# Tuning a minibinder against prephenate dehydratase

The target is prephenate dehydratase from Fructobacillus.

Target sequence: MPTIHTLGPVTTDSYQAAEHLQDEDPAYQGLAIETHPDFESVYQNLAAYAGDYFLVPTAYQNKDGNNWTNNHYRYLDRLQIATVFHLPTLPMLLTENKSVTNGKAILHAATKELIQQFMKVTDQDLQVDYVPSKPLAQTAFEAGDYQYAIFSKQSFVPHGDLKIIKEYHPEMVWCLYQIK

Starting minibinder: SAAREARRAQLELLLADLIASLAAFIATGGNAFGDDGFNDDGKPLSPAEYEKFVQLYEKYIQFVIDRLKKL

Here is the predicted structure of the unmutated complex.
């Protein structure tokens, strides 16, 4: 029985995308989803997974600059595109605490380009601190330690001096391979 | 009141998210997997960087617990 391989743990966007695929396409319903610590460990072991599926975001890039395009051509003989889909992520919020004027912003590094565009548009030079998760950024902001923050919309409601100043609605394009 | 109850529910969700995020941070030895499904197979955090983020998690988890106690 074929398995869908993708990035773990189960809290990742990759795992969510695999579940979404199964919800929308009966061809993939009931297949096991196997999580891996990185995409390169799957790419480097494709022969062991022959007959299975591999789900990768097209924006994938690792620390060495290797990316989806490089691997697509490198493994052309091993991979067949089975389907491609896009999936909206949770909305992202740029927030401001109107009572804090310290010029500091807190966010996950994956959203770095969003704060840089805000700084450019508003002609501000913010001190940006990067943290390993969006809930951590949200909590530091709500604690009053930061003037600005970026995090997911899920559990935040504006109140008092805490305001939403922009929403982002990102999508990601996912490529499902069949492994030969 | 309805406002107080809504605020309690928000803080309880945030607390659950912080705890789950810390668990994932520990399980991956840091931010090795990327929070948004992008794998950054980058250099592991130094022990000092790792400990710093654990301490930040603990600080803000306690902040949320303290806010819940005041409701």
């Amino acid at each position: 029985m074929p398995t869908i391989h993708t990035l773990g743990p189960v809290t990742t966007d990759s795992y969510q995308a695999a579940e979404h695929l199964q919800d929308e396409d009966p061809a993939y319903q009931g297949l096991a989803i196997e999580t891996h610590p990185d995409f390169e460990s799957v790419y480097q072991n494709l022969a062991a997974y022959a007959g299975d599926y591999f789900l990768v975001p097209t924006a994938y890039q690792n620390k060495d600059g290797n990316n989806w395009t490089n691997n697509h051509y490198r493994y052309l003989d091993r991979l067949q595109i089975a389907t491609v889909f896009h999936l909206p992520t949770l909305p992202m919020l740029l927030t401001e605490n109107k009572s804090v004027t310290n010029g500091k912003a807190i966010l996950h590094a994956a959203t770095k380009e969003l704060i840089q565009q805000f700084m450019k548009v508003t002609d501000q030079d913010l001190q940006v601190d990067y943290v390993p998760s969006k809930p951590l950024a949200q909590t530091a902001f709500e604690a009053g330690d930061y003037q600005y923050a970026i995090f997911s919309k899920q559990s935040f409601v504006p109140h008092g001096d805490l305001k939403i100043i922009k929403e982002y609605h990102p999508e990601m394009v996912w490529c499902l391979y069949q492994i030969k | 009141s309805a406002a107080r109850e809504a605020r309690r529910a928000q803080l309880e969700l945030l607390l659950a998210d912080l705890i789950a995020s810390l668990a994932a941070f520990i399980a991956t030895g840091g931010n090795a997997f990327g929070d948004d499904g992008f794998n950054d197979d980058g250099k592991p955090l130094s022990p000092a960087e790792y400990e710093k983020f654990v301490q930040l998690y603990e600080k803000y988890i306690q902040f949320v617990i303290d806010r819940l106690k005041k409701l």

Nothing here is measured in a lab: every structure and outcome is a computed prediction.

## Round 1: D36R and N39G

Both changes fall in the loop between the binder's two helices. D36 forms a salt bridge with target K134, and N39 grazes target Q61.

With the starting design as the parent sequence, the pair lowers predicted affinity and is dropped. R36 finds no steady partner, G39 only brushes target K63, and binder F33 loses target G8, P9 and P37. Reversing the charge beside a lysine is a plausible cause, though glycine may also loosen the loop.

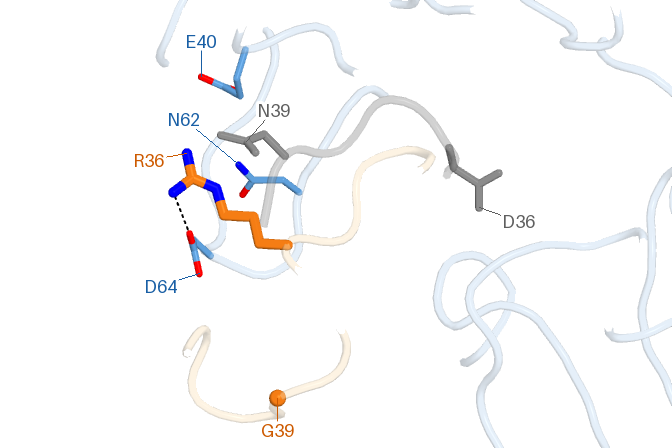
D36R and N39G near target E40, N62 and D64, with the old binder laid onto the new pose (old side chains gray, new ones orange, target blue). Dashes in these pictures mark polar contacts in a single prediction; only those that persist from model to model count as bonds in the text.

## Round 2: F33D and Y60H

The binder's loop residue F33 rests on target L7, G8, P9 and P37. Its Y60, in helix 2, lies along target L136, T139, A140 and A143 and hydrogen-bonds to target D145.

With both applied, binding is presumably enhanced, and this becomes the parent sequence. D33 sits against target L7, D38 and F39, hydrogen-bonding to the F39 backbone and pairing backbones with P37. H60 keeps target L136, T139 and A140 and hydrogen-bonds to T139.

Elsewhere, binder D17 and G37 gain hydrogen bonds to target T11 and Q61. The salt bridge to target K134 passes from binder D36 to D35, and the one between binder K59 and target D145 disappears. A better-anchored loop may explain the gain, but neither change is tested alone.

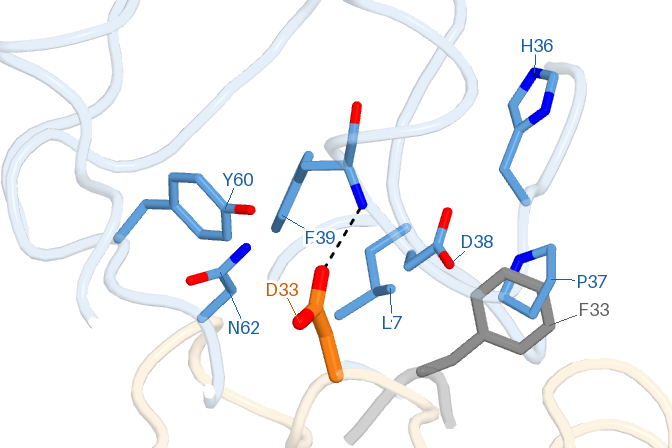
F33D beside target L7, P37, D38 and F39.

## Round 3: G30W and Y57G

In the binder's loop, G30 skims target K63. Y57, in helix 2, hydrogen-bonds to target S133 and leans on L136.

The variant likely ranks far below the parent sequence as a binder, with no reliable bound pose. Glycine removes the tyrosine's contacts and tends to weaken helices, while tryptophan may crowd the loop. Either could be responsible.

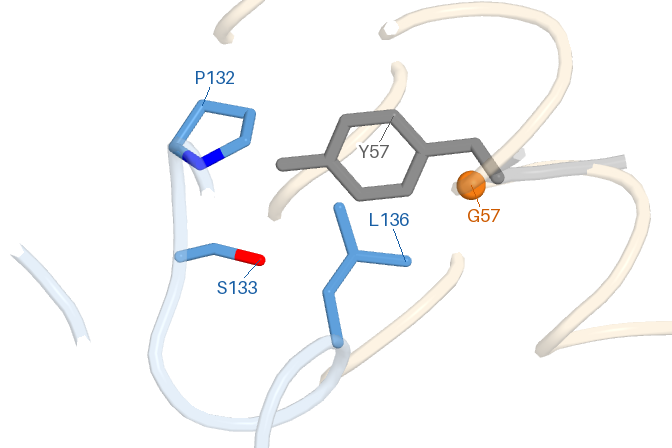
Y57G near target P132, S133 and L136, with the variant laid onto the parent's pose.

## Round 4: D35A and F38L

These are both binder loop positions: D35 holds the salt bridge to target K134, and F38 rests on target Q61 and A110.

Against the parent sequence, the pair reduces predicted affinity. A35 touches target H108, L38 shifts to target A59 and M172, and binder D36 ends up near the like-charged target D13. Trading an attraction for a repulsion probably hurts, though the leucine may contribute.

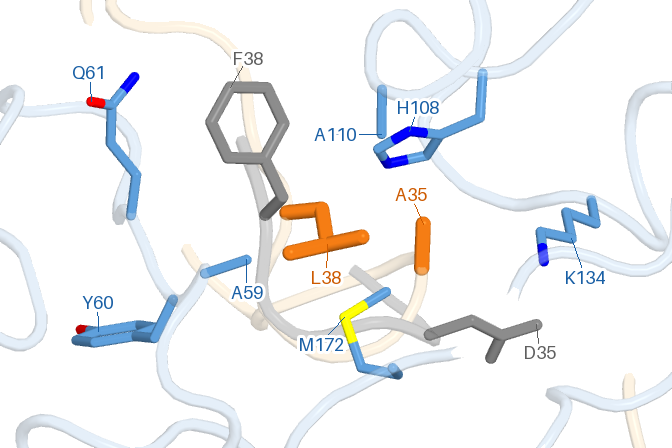
D35A and F38L among target A59, Q61, H108, A110, K134 and M172.

## Round 5: F25E

F25, in the binder's helix 1, sits against P132 in a target loop.

With F25E applied, binding is expected to fall sharply, and no convincing complex emerges. Aromatic rings stack well on proline, whereas glutamate probably brings a charge to a surface that cannot compensate for it.

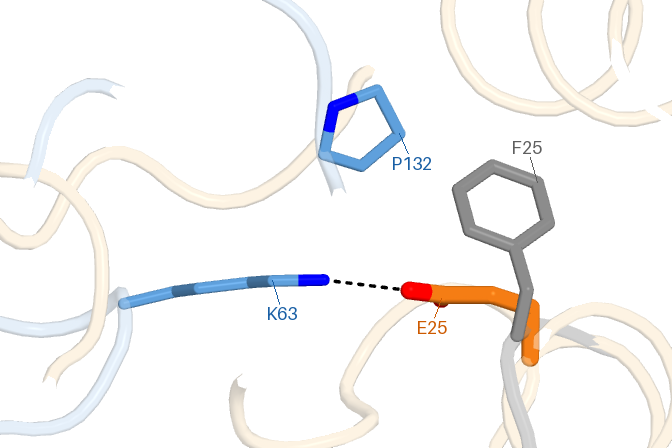
F25E near target P132 and K63.

## Round 6: F38W and L56G

The binder's F38 contacts target Q61 and A110 from the loop, and its L56 contacts target L136 from helix 2.

This variant likely ranks far below the parent sequence, and its placement is uncertain. Glycine gives up a hydrophobic contact within a helix, and tryptophan may be too large for the loop site. Their effects cannot be separated.

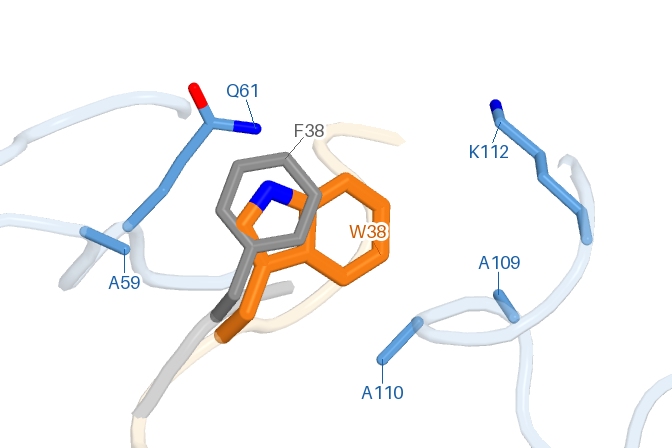
F38W near target Q61, A109 and A110.

## Round 7: T28K and H60I

T28, in the binder's helix 1, touches target P37. Binder H60 covers target L136, T139 and A140, with a hydrogen bond to T139.

Relative to the parent sequence, predicted affinity drops steeply, leaving no dependable pose. Lysine's length and charge may not suit the proline contact, or isoleucine, which branches close to the backbone, may fit poorly against the target helix.

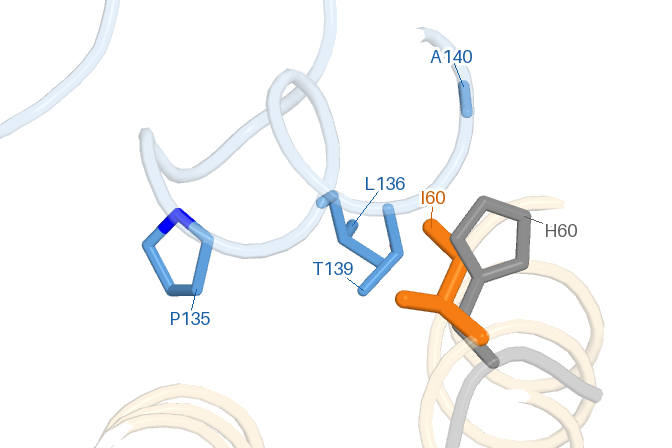
H60I near target L136, T139 and A140, with the variant laid onto the parent's pose.

## Round 8: L14F

From helix 1, binder L14 nestles against P135, Q138 and T139 on a target helix.

With L14F applied, binding is presumably much reduced, and the binder has no well-defined position. Both side chains are hydrophobic, so shape is the likely issue: a rigid ring may not fit where leucine does.

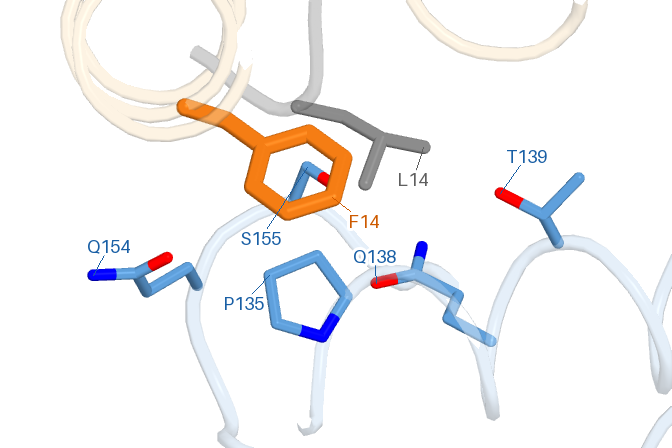
L14F beside target P135, Q138 and T139.

## Round 9: D36M and G37H

In the binder's loop, D36 lightly touches target D13, P57, A110 and M172, while G37 makes a backbone hydrogen bond with target Q61.

The variant likely ranks well below the parent sequence, without a trustworthy pose. Glycine can adopt backbone angles that histidine disfavors, so the loop may lose its shape. Removing an acid near target K134 could also matter.

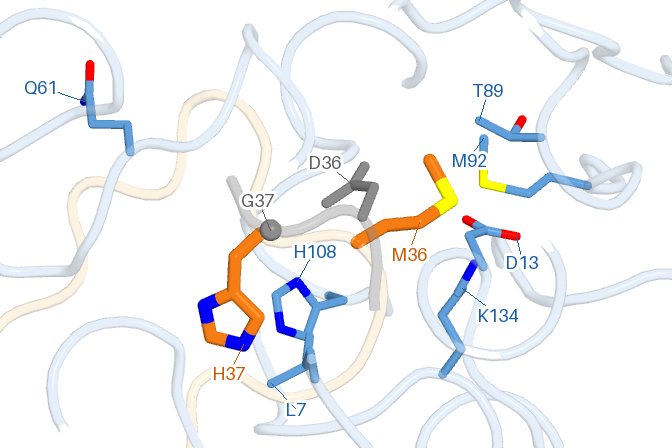
D36M and G37H near target D13, Q61 and K134.

## Round 10: L14Y and F38Y

Binder L14 meets target P135, Q138 and T139, and binder F38 meets target Q61 and A110.

Compared with the parent sequence, the two tyrosines greatly lower predicted affinity and yield no credible complex. Round 8 suggests that a ring at position 14 is enough to do this, so we learn little about F38Y.

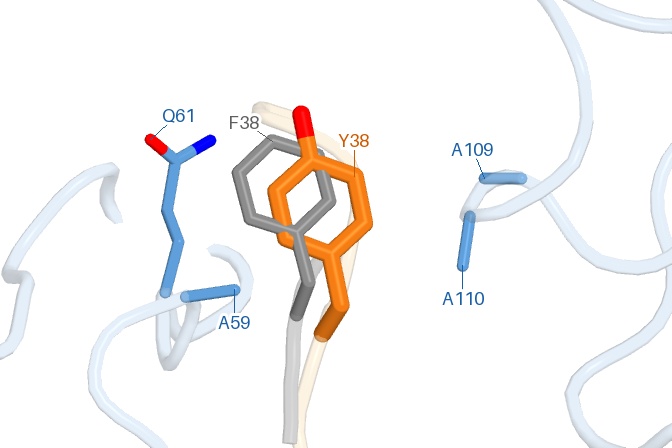
F38Y near target A59, Q61 and A110.

## Round 11: L14M and F53M

Methionine replaces binder L14, which faces target P135, Q138 and T139, and binder F53, which covers target V131 and P132 from helix 2.

With both applied, binding is expected to weaken greatly, and the pose is unresolved. Methionine keeps both sites nonpolar but may not reproduce leucine's branched shape or phenylalanine's flat face. Either loss could be decisive.

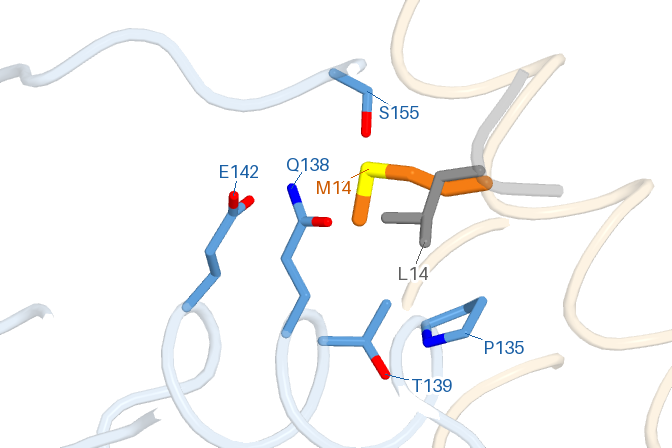
L14M beside target P135, Q138 and T139.

## Round 12: D36H and F63Y

The binder's D36 grazes target D13, P57, A110 and M172. Its F63, in helix 2, lies on target E142 and A143.

This variant likely ranks far below the parent sequence. H36 hydrogen-bonds to target D13 and touches T89 and M172, and binder R67 gains a salt bridge to target E142. However, Y63 only skims target T139, E142 and A143, and binder D35 approaches the like-charged target D13. Looser packing may outweigh the gains, but the contacts do not fully explain so large a drop.

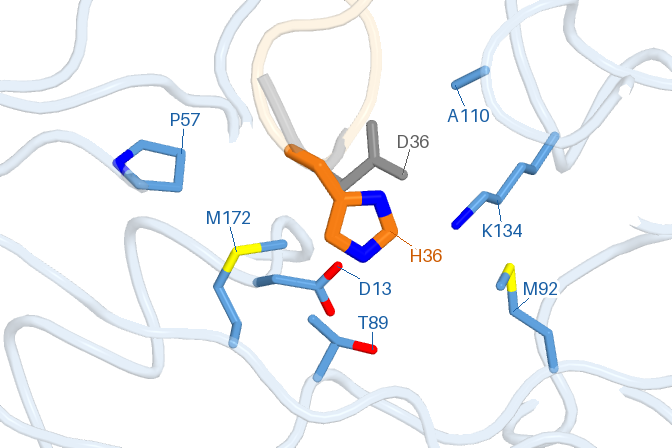
D36H among target D13, T89, K134 and M172.

## Round 13: F25K and D40S

Binder F25 rests on target P132, while the binder's loop residue D40 brushes target Q61, A109, A110 and K112.

Set against the parent sequence, the pair sharply lowers predicted affinity, with no settled pose. Together with round 5, this suggests that position 25 tolerates neither charge, although losing an acid near target K112 may add to the effect.

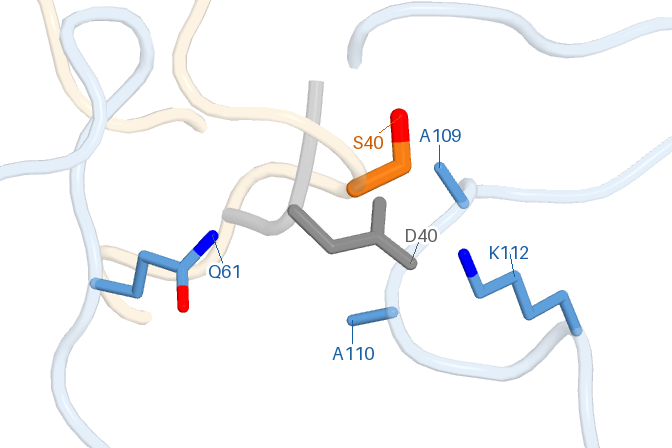
D40S near target Q61, A109, A110 and K112.

## Round 14: Q10A

Q10, in the binder's helix 1, touches target S155 and V157 and hydrogen-bonds to the S155 backbone.

With Q10A applied, binding is presumably enhanced, and the change joins the parent sequence. A10 keeps only the contact with target S155, but binder L14 now reaches S155 too, and binder R67 forms a salt bridge with target E142. Small, helix-friendly alanine may let the binder settle more snugly, outweighing the lost hydrogen bond.

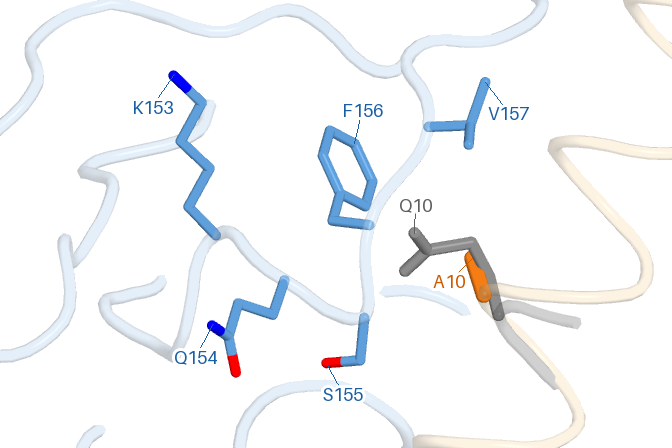
Q10A beside target Q154, S155 and V157.

## Round 15: F25M

Binder F25, the partner of target P132, now becomes methionine.

The variant likely ranks below the parent sequence and is set aside. M25 still contacts target P132, while binder D35 gains target T12 and binder N31 loses target K63. A nonpolar chain seems to preserve the pose where charged ones do not, yet probably covers proline less well than a ring.

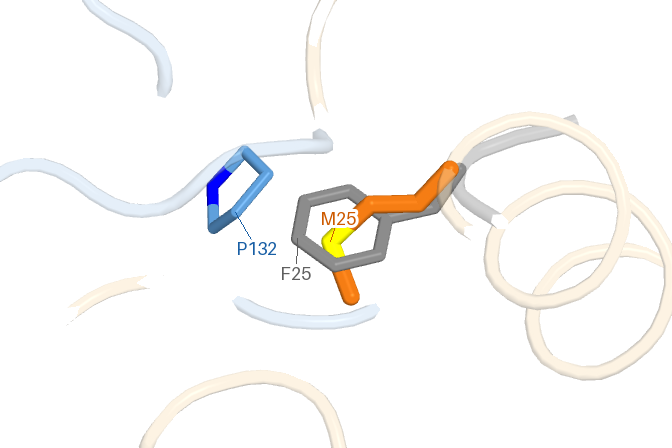
F25M against target P132.

## Round 16: K43V

K43, in the binder's loop, makes only glancing contact with target K63.

The change leaves predicted affinity about level with the parent sequence and is not kept. V43 has no steady target contact. Binder D35, D36 and N39 gain contacts with target T12, K134 and Q61, respectively, and binder N31 loses target K63. Position 43 seems too peripheral to matter much.

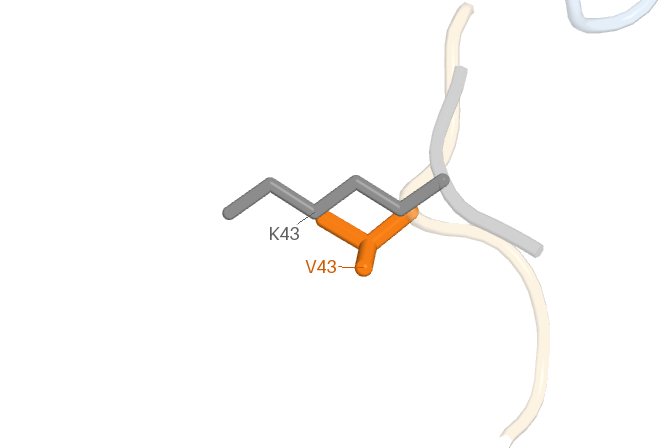
K43V, with no target residue close enough to draw.

## Round 17: L14F and F53M

In the current parent sequence, L14 touches target P135, Q138, T139 and S155, and F53 sits on target V131 and P132.

With both changes applied, binding is expected to be much weaker, with no reliable placement. L14F had this effect alone in round 8, and the alanine at binder position 10 does not rescue the pair. The cost of F53M itself remains unknown.

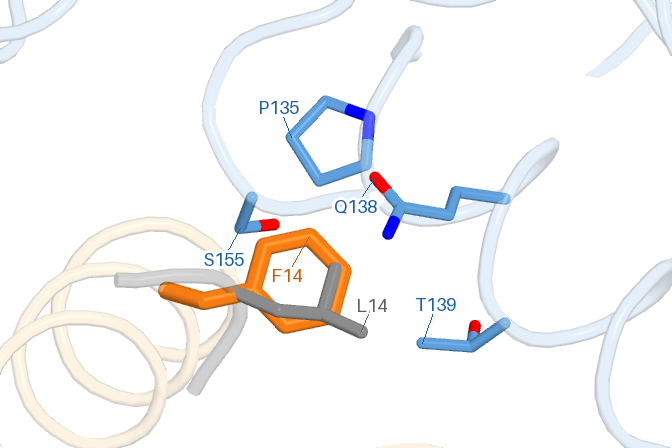
L14F near target P135, Q138, T139 and S155.

## Round 18: L56F and H60M

These positions lie a turn apart on the binder's helix 2. L56 touches target L136, and H60 covers target L136, T139 and A140 while hydrogen-bonding to T139.

The variant likely ranks above the parent sequence, and both changes are kept. F56 spans target V131, L136 and A140, and M60 retains histidine's packing partners without the hydrogen bond. Binder L18 and F63 gain target T139, while binder L14 loses target T139 and S155 and binder F38 loses target A110. Fuller coverage of a hydrophobic patch probably helps, though the credit belongs to the pair.

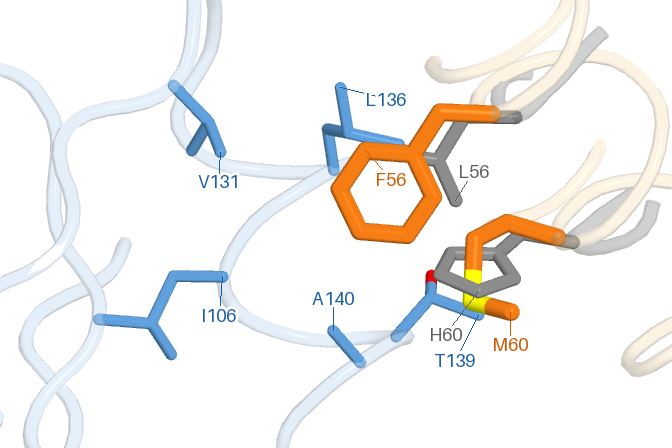
L56F and H60M against target V131, L136, T139 and A140.

## The resulting design

The best design comes from round 18 and carries Q10A, F33D, L56F and Y60M, the last by way of histidine. Its interface is confidently modelled, and it is predicted to bind far better than the starting design.

Final sequence: SAAREARRAALELLLADLIASLAAFIATGGNADGDDGFNDDGKPLSPAEYEKFVQFYEKMIQFVIDRLKKL

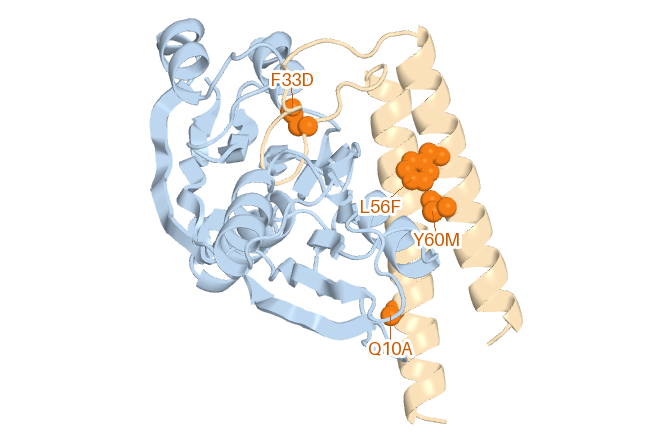
The final complex, with the target pale blue, the binder pale orange and side chains that differ from the start as orange spheres.

## What this target wants from a binder

The predictions favor close-fitting, largely nonpolar coverage of the target from V131 to A143. The clearest evidence is on the binder's helix 1: leucine at 14 against target P135 and Q138, phenylalanine at 25 on target P132, and a small alanine at 10 beside target S155. On helix 2, the favored set is F53, F56, Y57, M60 and F63, with Y57 also hydrogen-bonding to target S133. Those positions were only changed in pairs, so their individual roles are less certain.

The favored binder loop is acidic. D33 bonds to the target backbone at P37 and F39, D35 and D36 pair with target K134 despite the nearby D13, and D40 pairs with target K112. Every variant replacing binder D35, D36, G37 or F38 fares worse, always with a second change present, whereas position 43 tolerates valine.

The predictions argue against rings at binder position 14, charges at 25, glycine in the contact face of helix 2, and removing the loop acids that face the target's lysines.